# Refining a nanobody against a nucleotidyl transferase domain protein

The target is a polymerase nucleotidyl transferase domain-containing protein from unclassified Acidobacteriota.

Target sequence: MGRSPAAVRLPVVVQTTLDAFVAGVRERFGPRVAEIRLFGSYARAEATEDSDVDCLVLLDRVDQDDDRAVTNLAADLTWQIAGVVVSPMTMSVAEFEAWKALERRTPLEIEREGIPL

Starting nanobody, numbered sequentially rather than by an antibody scheme: QVQLVESVGGLVQPGDSLRLSCAASGPVLKIKASAWFRQVPGKEREFVSHILKSGKTNYADSVEGRFTISRDSAKRTVYLQMNTLAPEDTAAYYCAAKVLVEDDDGGLVIIQSWGQGTLVTVSS

Every structure and outcome here is a computational prediction, and none has been checked by experiment.

## Candidate 1: Lys56→Trp

Introduced into the starting design, Lys56→Trp is predicted to loosen binding. The binder's Lys56, in CDR2, only grazes Pro88 on a target strand. With tryptophan there, the complex can no longer be modelled reliably, so no new contacts can be read. A large, rigid ring may be hard to accommodate where a flexible chain used to lie. The starting design remains the running best.

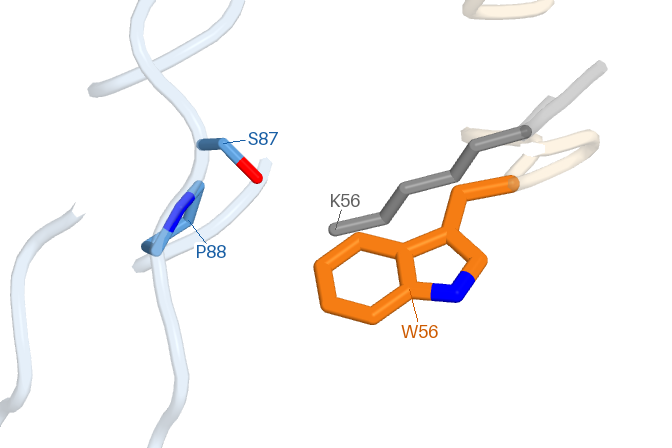
Lys56→Trp near target Ser87 and Pro88, with the old side chain in gray, the new one in orange and target residues in blue. Only one of the repeated predictions is pictured each time, with dashes for its possible hydrogen bonds; only those that persist from model to model count as bonds in the text.

## Candidate 2: Lys98→Arg

The Lys98→Arg variant has lower predicted affinity than the running best. Lys98, in the binder's CDR3, packs against the target's Thr78 and Trp79 and hydrogen-bonds to the backbone of Thr78 and Ile81, where a helix gives way to a loop. The arginine variant has no dependable placement on the target. Since the positive charge is retained, shape is the likelier problem: lysine's compact amino group may fit among backbone oxygens in a way that a broad, flat guanidinium cannot. Lys98 stays.

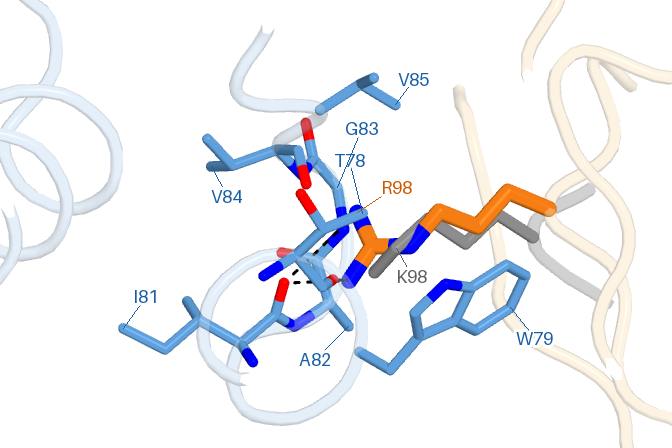
Lys98→Arg beside target Thr78, Trp79 and the stretch from Ile81 to Val85.

## Candidate 3: Gln112→Tyr

The Gln112→Tyr mutant is expected to bind far less tightly than the running best. The binder's Gln112, also in CDR3, lies against target Trp79 and hydrogen-bonds to its backbone. With tyrosine, the binding arrangement becomes uncertain. Tyrosine can form hydrogen bonds too, but its hydroxyl sits at the far end of a stiff ring and probably cannot stand in for glutamine's amide. The substitution is dropped.

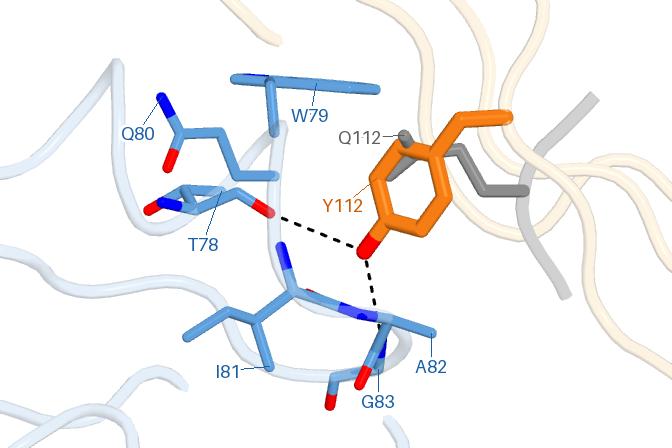
Gln112→Tyr with the target segment from Thr78 to Gly83, including Trp79.

## Candidate 4: Lys56→Arg

Lys56→Arg appears neutral for binding in the prediction. Where the binder's lysine brushes target Pro88, arginine forms a salt bridge with target Asp67. An added ion pair need not be a net gain, because both charges must give up some favorable contact with water, which may be the case here. The running best is unchanged.

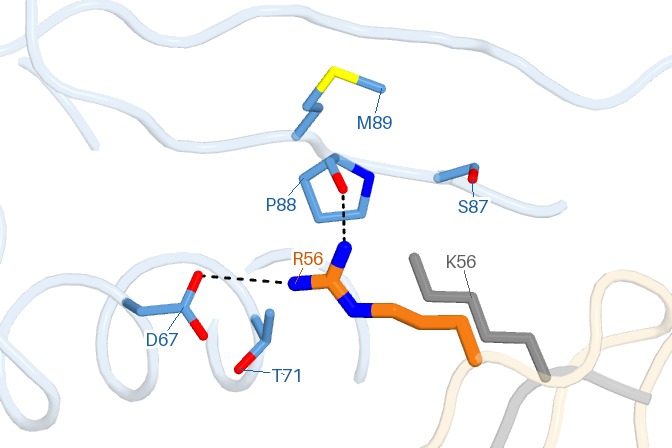
Lys56→Arg among target Asp67, Thr71, Ser87, Pro88 and Met89.

## Candidate 5: Leu52→Arg

For Leu52→Arg, the prediction is reduced binding. Leu52, in the binder's CDR2, makes only glancing contact with Val85 on the target strand, and the arginine variant yields no trustworthy complex. A long, charged side chain plausibly suits this nonpolar neighbor less well than leucine does. Even a lightly engaged position can be sensitive, and leucine is kept.

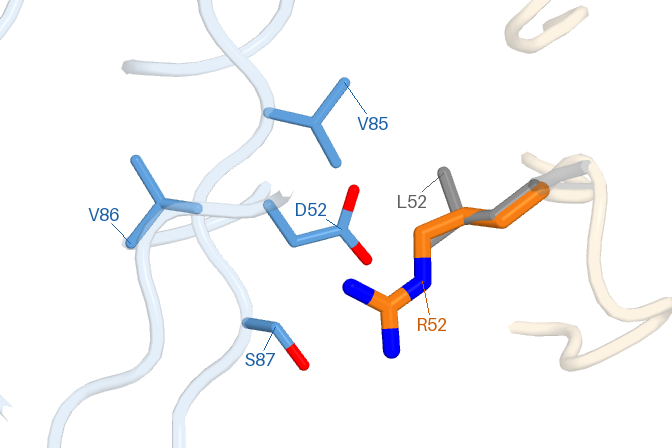
Leu52→Arg, with the variant laid onto the earlier design's pose, near target Asp52, Val85, Val86 and Ser87.

## Candidate 6: Ser34→Phe

Built into the running best, Ser34→Phe preserves predicted binding. The binder's Ser34, in CDR1, hardly reaches target Trp79, and the much larger phenylalanine does no more. Elsewhere, the binder's framework Glu64 comes to rest against target Arg68, with no evident benefit. Being near an aromatic residue does not guarantee stacking, and this side chain may simply point the wrong way. Serine stays.

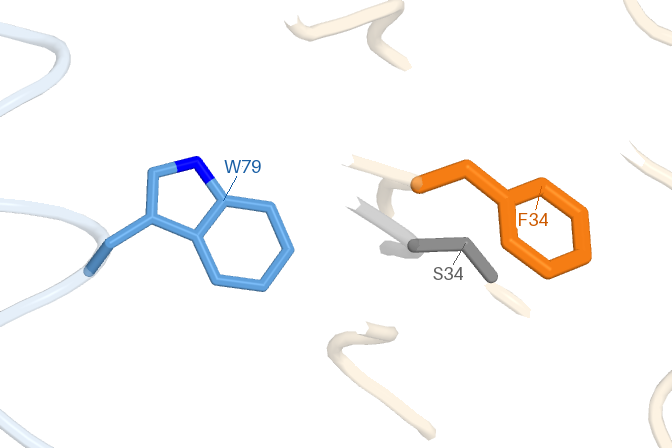
Ser34→Phe near target Trp79.

## Candidate 7: Ile110→Leu

The Ile110→Leu variant shows higher computed affinity than the running best. In the binder's CDR3, Ile110 lies against target Glu49 and Gly83. Leucine keeps the Gly83 contact and exchanges Glu49 for Val84, while the binder's Lys98 gains a hydrogen bond to the Val84 backbone.

The two side chains are isomers, but leucine branches one carbon farther from the main chain. That shift seems to give it a better-matched, nonpolar partner and may help CDR3 settle against the target loop. This candidate becomes the running best.

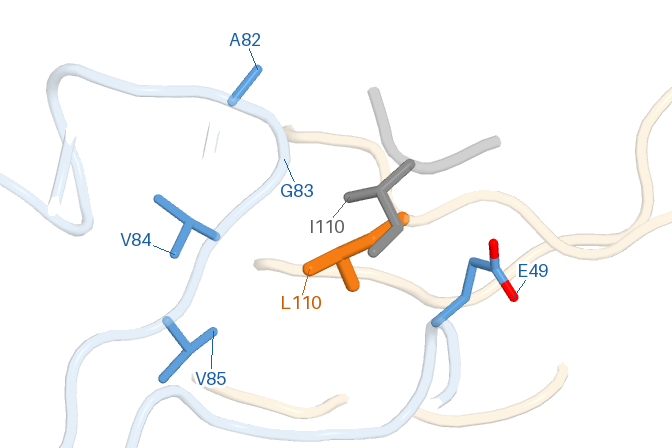
Ile110→Leu beside target Glu49, Ala82, Gly83, Val84 and Val85.

## Candidate 8: Ser34→Met

The Ser34→Met mutant is predicted to bind about as well as the running best. Methionine is flexible where phenylalanine is rigid, yet it too, like serine, only skims target Trp79. A salt bridge appears between the binder's Lys32 and target Asp50 without shifting the outcome. The substitution is not carried forward.

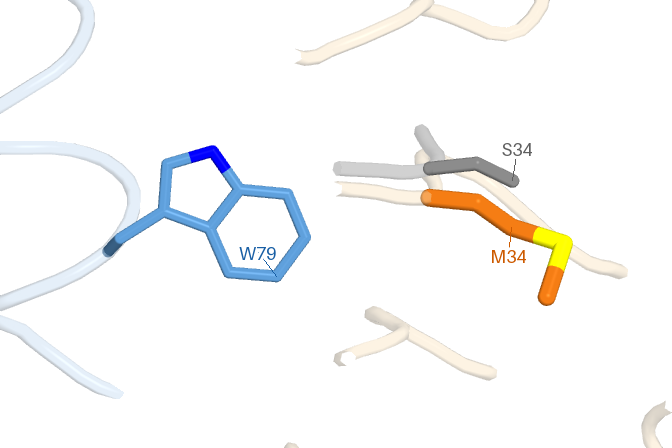
Ser34→Met near target Trp79.

## Candidate 9: Asn58→Ala

Asn58→Ala looks helpful to binding in the model. In the running best, Asn58 of the binder's CDR2 rests on target Thr71 and hydrogen-bonds to Thr71 and Asn72. Alanine gives up those bonds and only lightly touches Thr71, Asn72 and Ala75 along the helix. Meanwhile, the binder's Lys32 gains packing against target Val85.

The local contacts alone do not explain the gain. Perhaps asparagine's hydrogen bonds fail to repay the cost of shedding water, or a smaller side chain lets the surfaces sit more comfortably. Ala58 joins Leu110 in the running best.

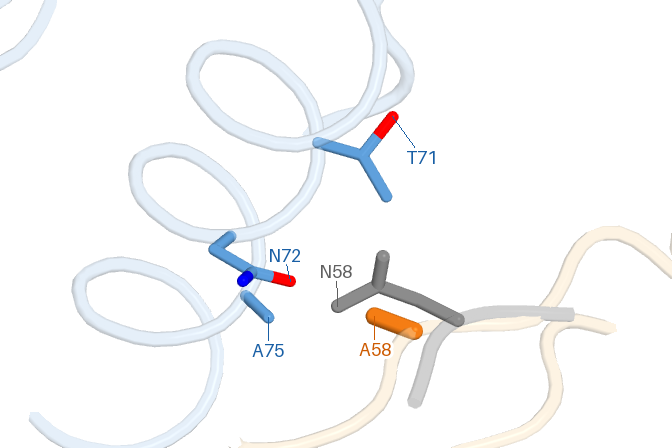
Asn58→Ala facing target Thr71, Asn72 and Ala75.

## Candidate 10: His50→Val

With His50→Val, the prediction is a large drop in binding. The binder's His50, in CDR2, packs against target Ala75 and Trp79 and hydrogen-bonds to Trp79. Valine retains only the Ala75 contact.

The losses spread. The binder's Phe47 no longer packs against Trp79, and its Lys32 and Lys98 lose their hydrogen bonds to the backbone of target Ser51 and Val84, respectively. New salt bridges, from binder Lys32 to target Asp50 and binder Lys53 to target Asp52, do not compensate, nor does packing of binder Ala58 on target Thr71. Histidine's flat, polar ring appears to seat Trp79 in a way that supports the wider interface. His50 is retained.

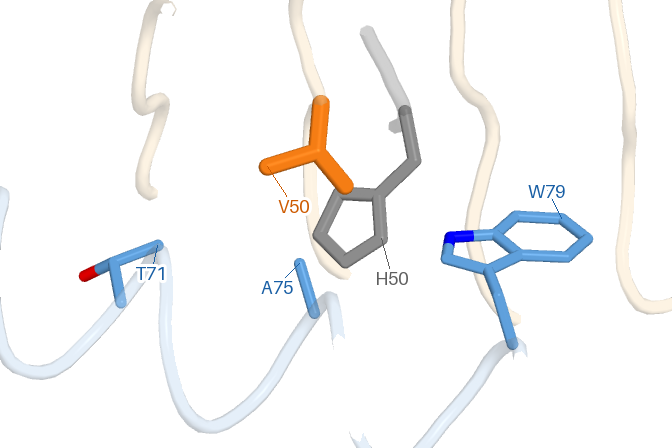
His50→Val beside target Thr71, Ala75 and Trp79.

## Candidate 11: Ser34→Met

Added to a running best that now carries Ala58, Ser34→Met leaves predicted binding essentially intact. Both the old and new binder side chains remain at the fringe of target Trp79. The binder's Lys98 loses its packing against target Val85, at no clear cost. Ser34 stays in place.

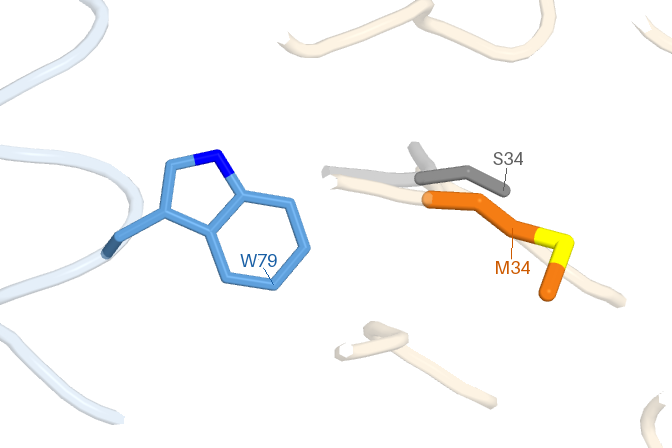
Ser34→Met shown with target Trp79.

## Candidate 12: Lys56→Gln

Predicted affinity is higher for the Lys56→Gln variant than for the running best. By this stage, the binder's Lys56 hydrogen-bonds to the backbone of target Pro88. Glutamine keeps that bond and also packs against the proline, while the binder's Ala58 settles onto target Thr71.

A shorter, neutral amide may satisfy the backbone while lying closer to the proline ring. That would fit tryptophan being too bulky and arginine's charge offering no advantage, although both were tried in the starting design. Gln56 is carried into the running best.

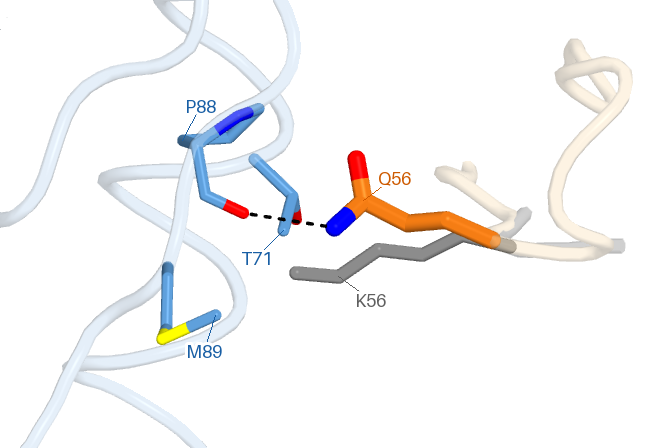
Lys56→Gln near target Thr71, Pro88 and Met89.

## Candidate 13: Ile111→Val

The Ile111→Val mutant is expected to bind much as the running best does. Although it lies between Leu110 and Gln112 in the binder's CDR3, position 111 makes no persistent contact with the target as either residue. Trimming one carbon probably changes little that the target encounters. Isoleucine is kept.

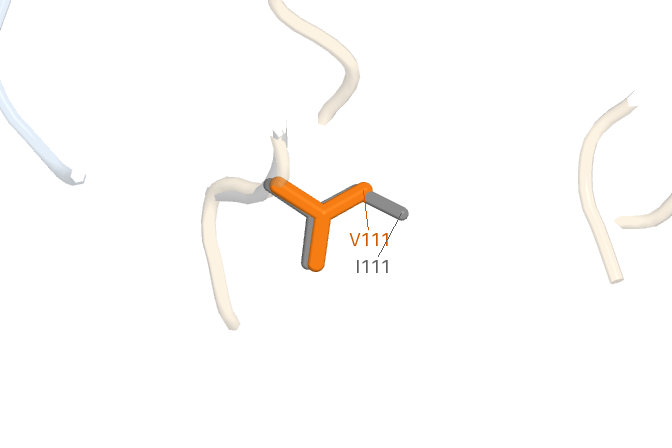
Ile111→Val, with no target residue close enough to be drawn.

## Candidate 14: Leu108→Val

Leu108→Val seems to make little difference to modelled binding. The binder's Leu108, in CDR3, leans on Glu49 in a target loop, and the shorter valine only just reaches it. The binder's Leu52 also loses its packing against target Ser87. These contacts appear to contribute little, but removing them brings no gain, so Leu108 remains.

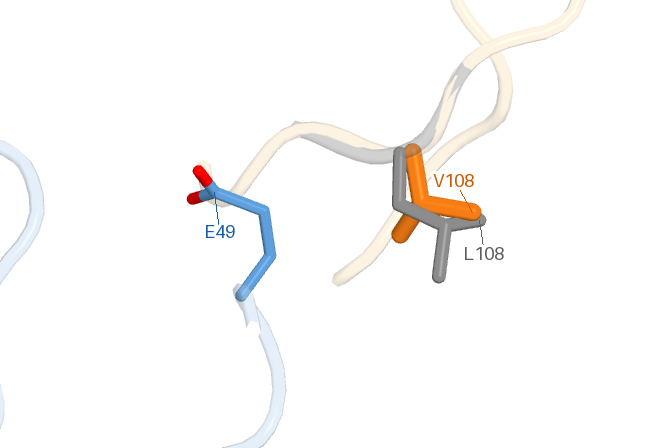
Leu108→Val beside target Glu49.

## Candidate 15: Ser34→Met

With Gln56 now in the running best, the prediction for Ser34→Met is no appreciable change in binding. Methionine, like the binder's serine, makes only marginal contact with target Trp79, and nothing shifts elsewhere. The improvements at other positions have evidently not given this side chain a role. The substitution is set aside.

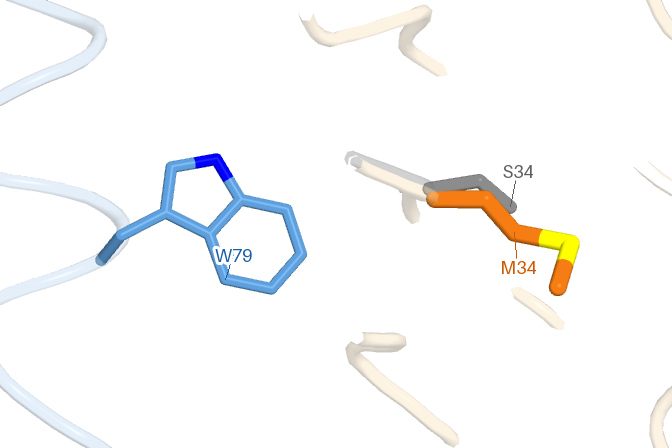
Ser34→Met in the vicinity of target Trp79.

## Candidate 16: Val101→Ile

Placed in the running best, Val101→Ile maintains predicted binding at about the same level. Neither valine nor isoleucine at this position in the binder's CDR3 has a lasting contact with the target, so the extra carbon presumably finds nothing there to pack against. Valine stays.

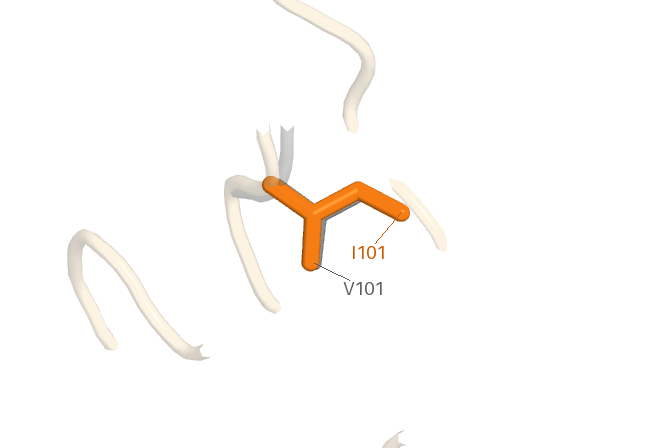
Val101→Ile, with no target residue near enough to appear.

## The overall best design

The best design carries Lys56→Gln/Asn58→Ala/Ile110→Leu. It is predicted to bind far better than the starting nanobody, and its interface is modelled with confidence.

Final sequence: QVQLVESVGGLVQPGDSLRLSCAASGPVLKIKASAWFRQVPGKEREFVSHILKSGQTAYADSVEGRFTISRDSAKRTVYLQMNTLAPEDTAAYYCAAKVLVEDDDGGLVLIQSWGQGTLVTVSS

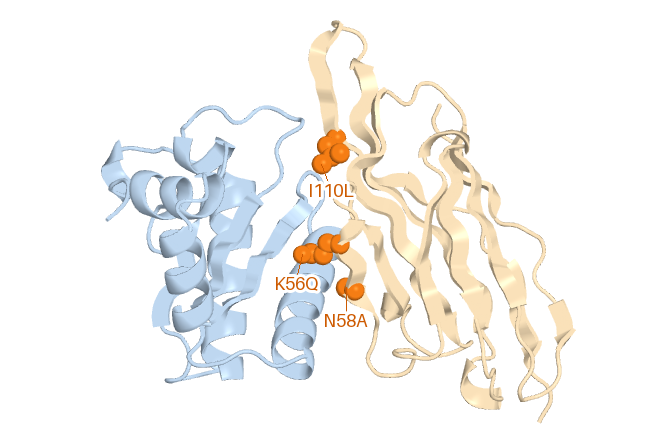
The whole final complex, with the target in pale blue, the binder in pale orange and the side chains that differ from the start as orange spheres.

## What this target wants from a binder

The predictions favor an interface built around the target's Trp79. The binder surrounds it with small Ala33, Ala35 and Ala96, aromatic Phe37 and Phe47, and polar His50, Lys98 and Gln112. These last three combine packing with hydrogen bonds, and each fares worse when replaced. The models prefer histidine's ring at 50, lysine's compact charged tip at 98 and glutamine's amide at 112.

Around that center, they favor close fit over added bulk. On the binder, that means leucine at 110 against target Gly83 and Val84, nonpolar leucine at 52 against Val85 and Ser87, a small alanine at 58 beside Thr71, and neutral glutamine at 56 against Pro88.

Complementary charges complete the modelled interface. Binder Lys30 and Lys32 pair with target Asp50 and Asp52, and binder Asp61 with target Arg68, though these binder positions were not varied. Extra salt bridges bring no evident predicted gain, and the substitutions tried at binder positions 34, 101, 108 and 111 matter little.

The predictions argue against large aromatics at binder positions 56 and 112, arginine at 52 and 98, and, especially, giving up the hold that His50 and Gln112 have on the target's Trp79.